Researcher: The target is a GFA family protein from Sphingomonas, possibly just one domain of it: MSVQGSCHCGRVRFSVPEMPREVKSCGCSICRKLGNLTAYCHPDDFKLAPESEAALSRYSHGDRMIALCFCATCGCSTHWHALPERFADCFPEGEAPRLGFNARLLDGFDAGAVQVIVTGGREG

The starting binder is a nanobody: QVQLQESGGGLVQPGGSLTLSCAASGYTISTYAMGWFRQAPGKENEGVAAISSKRGITTYADSVKGRFTISRDNAKDTVYLRMNSLKPEDTAIYYCASFWFFGLSGFGYEYWGQGTQVTVSS

How does it sit?

Modeller: Every structure and outcome here is computed by prediction, with no assay behind it. Numbering is sequential along each chain, not an antibody scheme. The binder's CDR2 lies along the target's P92–E95 loop. In CDR3, W100, F101, F102 and F107 cover a largely hydrophobic surface that includes target Y40, I66, W80 and F91, while E110 pairs with target K24 and R98.

Researcher: Binder F101 rests against target I66, C90 and F91. Does F101L leave predicted binding unchanged?

Modeller: Yes, about unchanged, so we keep the starting design. Leucine reaches the same residues, suggesting that a branched hydrophobe can replace the ring here.

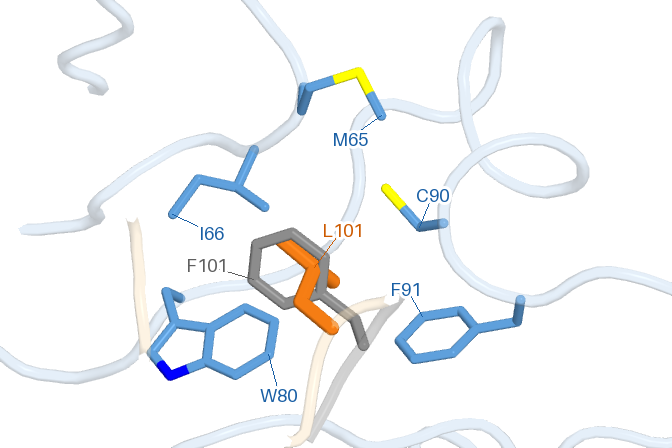
F101L near target I66, C90 and F91, with the old side chain gray, the new one orange and target residues blue. Throughout, dashed lines are the polar contacts of just the one model drawn; the discussion ignores those that don't recur across predictions.

Researcher: Binder S52 touches target E95, F102 meets C90 and P92, and Y111 grazes K24 and I117. Will the target be bound less tightly after S52P+F102W+Y111N?

Modeller: Yes, less tightly, the prediction says. No reliable pose emerges. Proline may distort CDR2 or tryptophan may crowd the site, but the effects can't be separated.

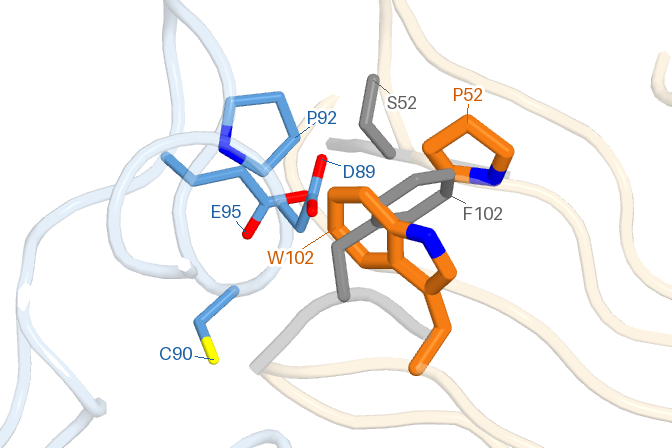
F102W and S52P near target C90, P92 and E95.

Researcher: Beside S52, binder S53 hydrogen-bonds to target E95 and R55 forms a salt bridge with E93. Is S52D+S53R+R55H bad news for binding?

Modeller: Yes, predicted binding suffers, and the placement is uncertain. Adding an acid and removing arginine 55 plausibly suits this acidic loop poorly.

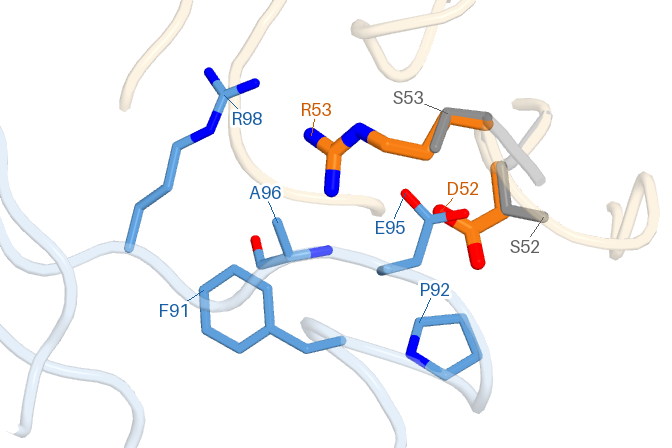
S53R and S52D near target P92, E95 and R98, with the variant laid onto the earlier design's pose.

Researcher: Binder W100 hydrogen-bonds to target Y40 and lies against W80, F91 and R98. True or false: W100V would cost some binding.

Modeller: False; it gains predicted binding and becomes the working design. Valine still touches Y40, W80 and R98, and binder F101 now reaches target W80. Removing the bulky indole may let the neighbouring ring settle in.

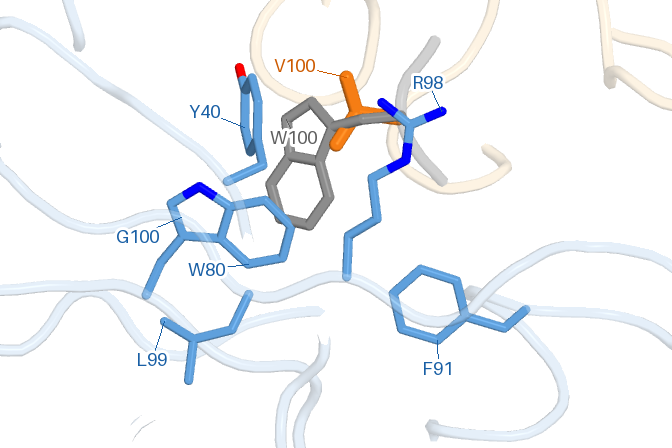
W100V among target Y40, W80, F91 and R98.

Researcher: Binder S52 now only brushes target P92 and E95. With S52E, is binding tightened or loosened?

Modeller: Loosened, by the look of the prediction, with no dependable pose. A longer, negative side chain probably sits badly beside target E93 and E95.

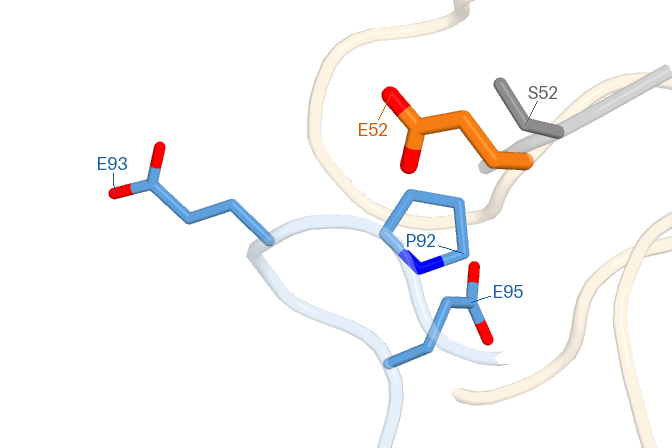
S52E beside target P92, E93 and E95.

Researcher: Binder V100 and F101 flank target W80, and F107 contacts I30, C31, I66, L68 and W80. Is V100L+F101L+F107L worth synthesizing for tighter binding?

Modeller: No, it is predicted to bind worse, and its pose is unresolved. F101L was tolerated earlier, so suspicion falls on the other substitutions or the combination.

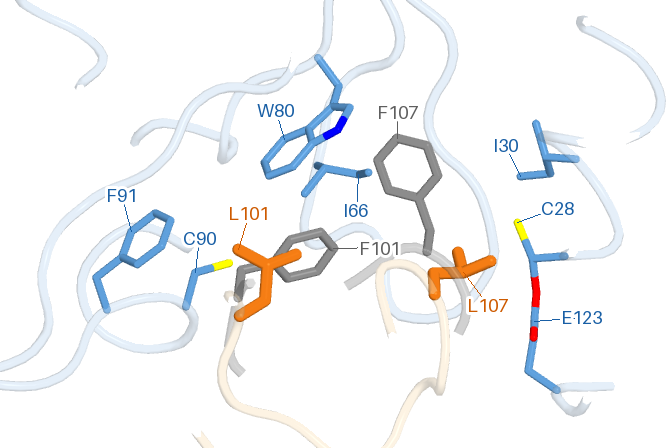
F107L and F101L near target I30, I66, W80 and F91.

Researcher: Binder R55 pairs with target E93, while L104 has no lasting contact. Does R55A+L104P leave binding unchanged?

Modeller: No, predicted binding falls sharply, with no trustworthy pose. Alanine cannot make the salt bridge, and proline may bend CDR3; either could be responsible.

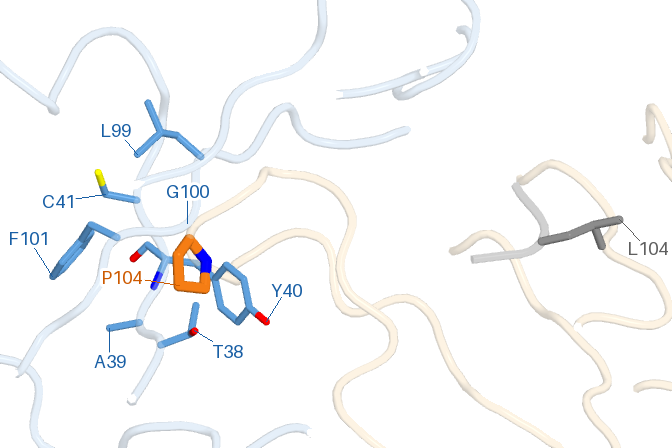
L104P near target T38, Y40 and L99, with the variant laid onto the earlier design's pose.

Researcher: Binder F102 bonds backbone to backbone with target C90 and leans on P92. Will the target be bound less tightly after F102Y?

Modeller: Yes, less tightly in the model, which finds no convincing placement. Only a hydroxyl is added, so extra polarity or length at the ring's tip seems unwelcome.

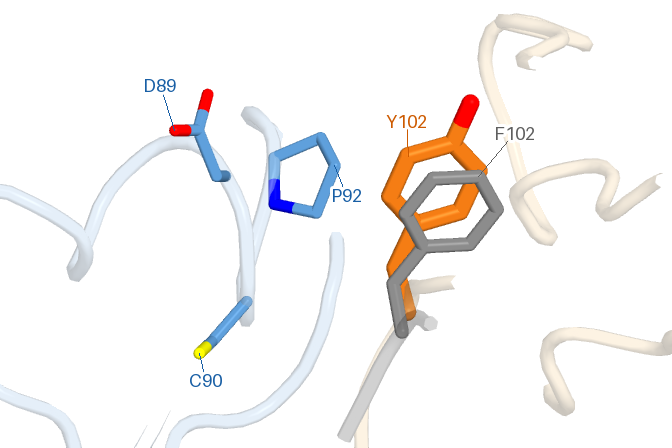
F102Y beside target D89, C90 and P92.

Researcher: Binder S53 holds target E95 through backbone and side-chain hydrogen bonds. Is S53R alone bad news?

Modeller: Yes, binding is expected to suffer, and the pose is doubtful. Although arginine complements the loop's charge, it probably cannot reproduce serine's short-range bond.

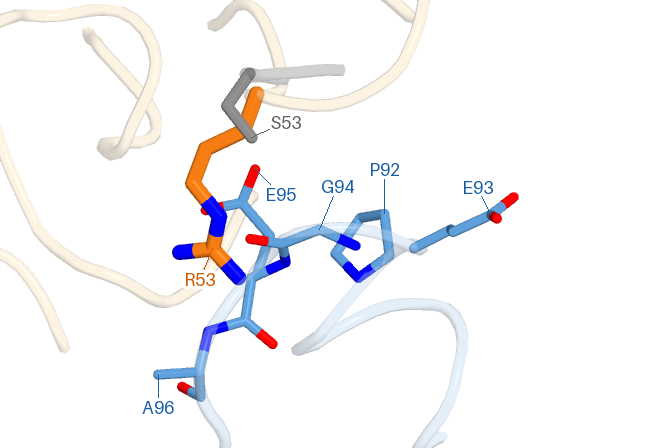
S53R near target E93, G94 and E95, with the variant laid onto the earlier design's pose.

Researcher: Binder F102 still meets target C90 and P92, and G108 has no stable partner. True or false: F102M+G108D would cost some binding.

Modeller: False; predicted binding rises, and this becomes the working design. M102 keeps the backbone bond and nestles against C90 and P92. D108 hydrogen-bonds to target Y40 and W80, whose hydroxyl and indole NH suit a carboxylate. Either substitution could contribute.

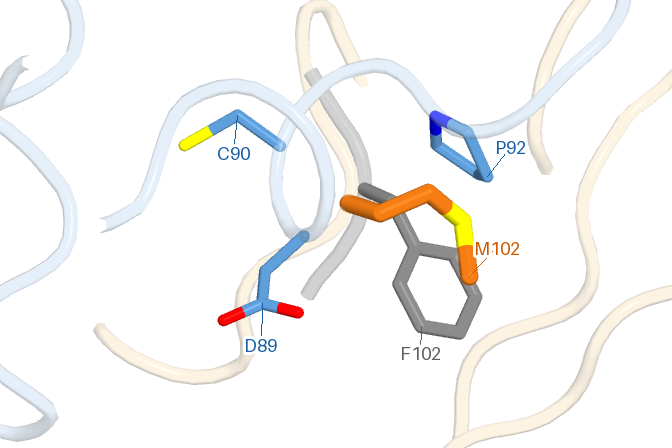
F102M beside target D89, C90 and P92.

Researcher: Starting from that methionine against target C90 and P92, does M102Y tighten or loosen binding?

Modeller: It loosens it greatly, as modelled. Tyrosine keeps those contacts, but binder K54 loses target G94 and E95. The rigid, polar-tipped ring may disturb neighbouring CDR2.

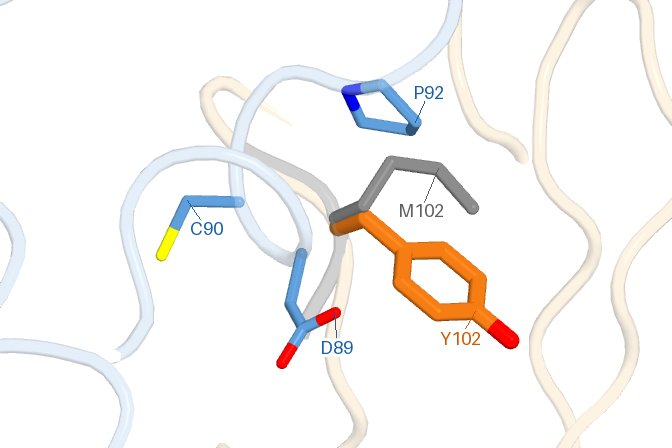
M102Y beside target D89, C90 and P92.

Researcher: Binder V100 touches target Y40, W80 and R98, E110 pairs with K24 and R98, and Y111 skims I117 and T119. Is V100Y+E110N+Y111D worth synthesizing?

Modeller: Yes, likely worth it: predicted binding improves, so it is our working design. Y100 lies against Y40 and R98, N110 hydrogen-bonds to K24, and D111 has no consistent contact. Binder D108 and Y109 also engage K24, with D108 forming a salt bridge. This reorganization may offset losing E110's charge pairs, though no substitution is isolated.

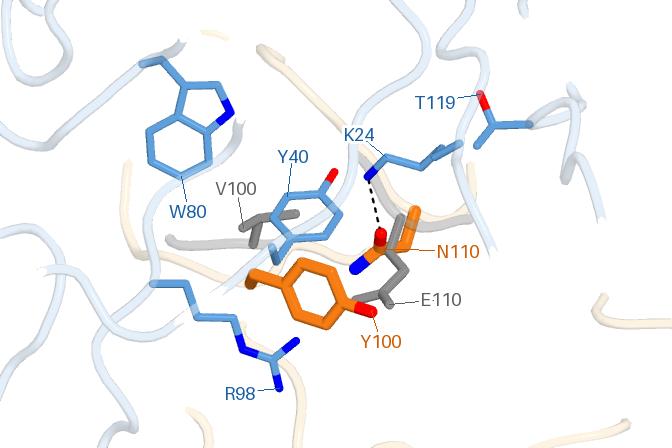
V100Y and E110N near target K24, Y40, W80 and R98.

Researcher: Binder S52 contacts target E95, R55 pairs with E93, and Y100 meets Y40 and R98. Does S52R+R55K+Y100Q leave binding unchanged?

Modeller: No, predicted binding drops steeply. Q100 gains a hydrogen bond to R98, but R52 shifts to P92, K55 hardly reaches E93, and binder S53 and K54 lose their backbone bonds to E95. CDR2's slipping grip is the likely cause.

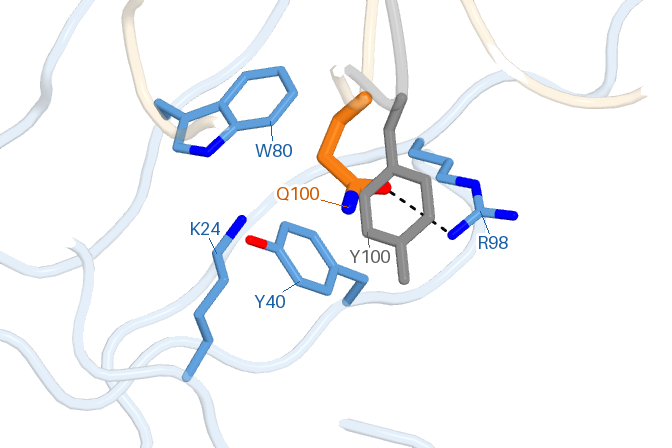
Y100Q among target K24, Y40, W80 and R98.

Researcher: Binder K54 contacts target G94 and E95, while D108 bonds to K24, Y40 and W80. Will the target be bound less tightly after K54R+D108I?

Modeller: Yes, far less tightly by prediction, with no credible pose. Isoleucine cannot replace aspartate's polar side-chain bonds, though K54R may share the blame.

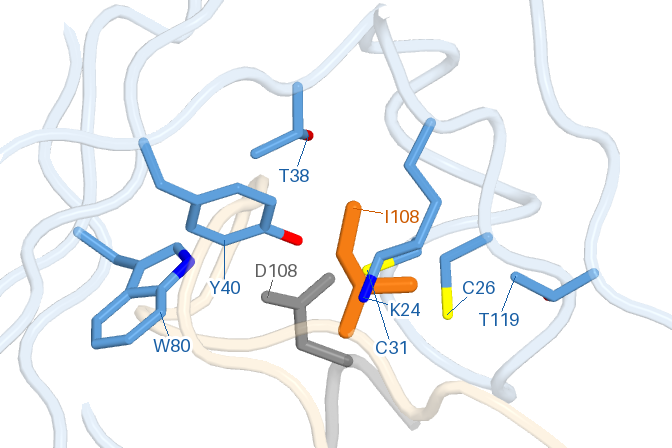
D108I near target K24, Y40 and W80, with the variant laid onto the earlier design's pose.

Researcher: Binder F99 makes no persistent target contact. Is F99L bad news?

Modeller: No, good news: predicted binding rises, and we carry it forward. L99 only grazes target R98, but binder Y100 gains a backbone bond to R98, F107 reaches I30, and D108 meets C31, while D108 and Y109 release K24. The smaller side chain probably helps indirectly, by reseating CDR3.

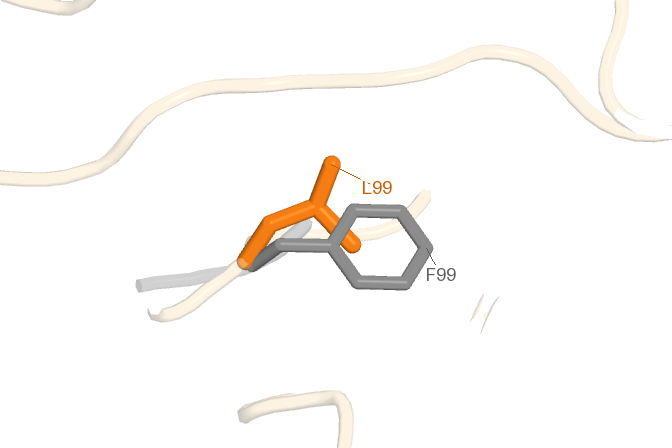
F99L, with no target residue close enough to be drawn.

Researcher: Binder D108 now touches target C31 and hydrogen-bonds to Y40 and W80. True or false: D108G would cost some binding.

Modeller: True, predicted binding is lost in part. Glycine holds no steady contact, and binder F107 loses target I30. This single change supports aspartate's value, probably through its hydrogen bonds.

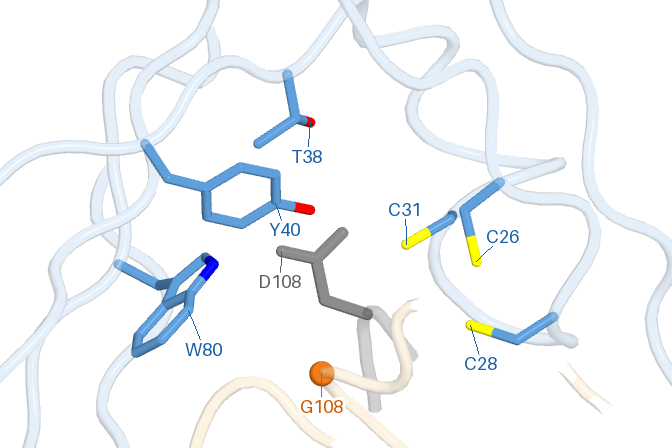
D108G near target C31, Y40 and W80.

Researcher: Binder F101 sits against target I66, W80, C90 and F91. With F101M, is binding tightened or loosened?

Modeller: Loosened considerably, the model suggests. Methionine touches the same residues, so the local contacts don't explain it. Binder F107, D108 and Y109 lose contacts with target I30, C31 and G27, respectively. Since leucine was tolerated in the starting design, flexibility or the changed surroundings may matter more than losing the ring.

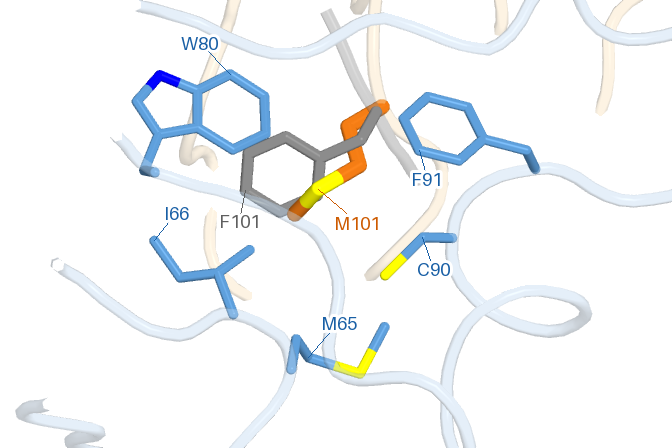
F101M among target I66, W80, C90 and F91.

Researcher: Which design comes out best overall?

Modeller: The working design, F99L+W100Y+F102M+G108D+E110N+Y111D relative to the start. It is predicted to bind far better, with a confidently modelled interface.

Its sequence is: QVQLQESGGGLVQPGGSLTLSCAASGYTISTYAMGWFRQAPGKENEGVAAISSKRGITTYADSVKGRFTISRDNAKDTVYLRMNSLKPEDTAIYYCASLYFMGLSGFDYNDWGQGTQVTVSS

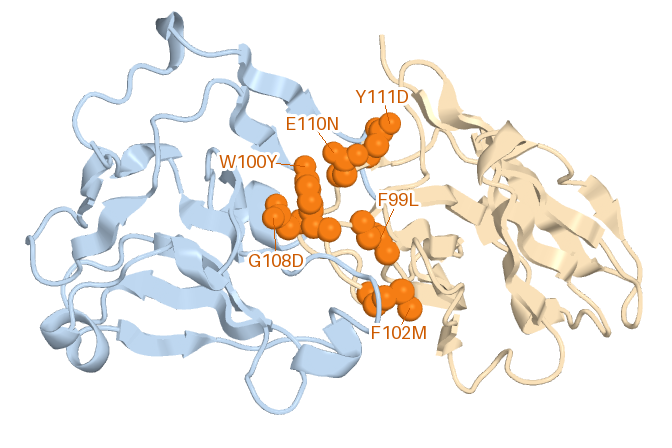
The whole final complex, with the target pale blue, the binder pale orange and side chains that differ from the start as orange spheres.

Researcher: So what does this target want from a binder?

Modeller: The predictions favor a hydrophobic CDR3 with well-placed polar anchors. Binder F101 and F107 cover the surface around target I66 and W80, Y100 meets Y40 and R98, and M102 fits against C90 and P92. Aspartate at 108 accepts hydrogen bonds from target Y40 and W80, while Y109 contacts G27 and T119 and N110 holds K24. Leucine is preferred to phenylalanine at 99, despite hardly touching the target.

In CDR2, they favor small serines at 52 and 53, the K54 backbone against target E95, and R55 paired with E93. They disfavor long, charged replacements for those serines, methionine at 101, tyrosine at 102 and removing the carboxylate at 108.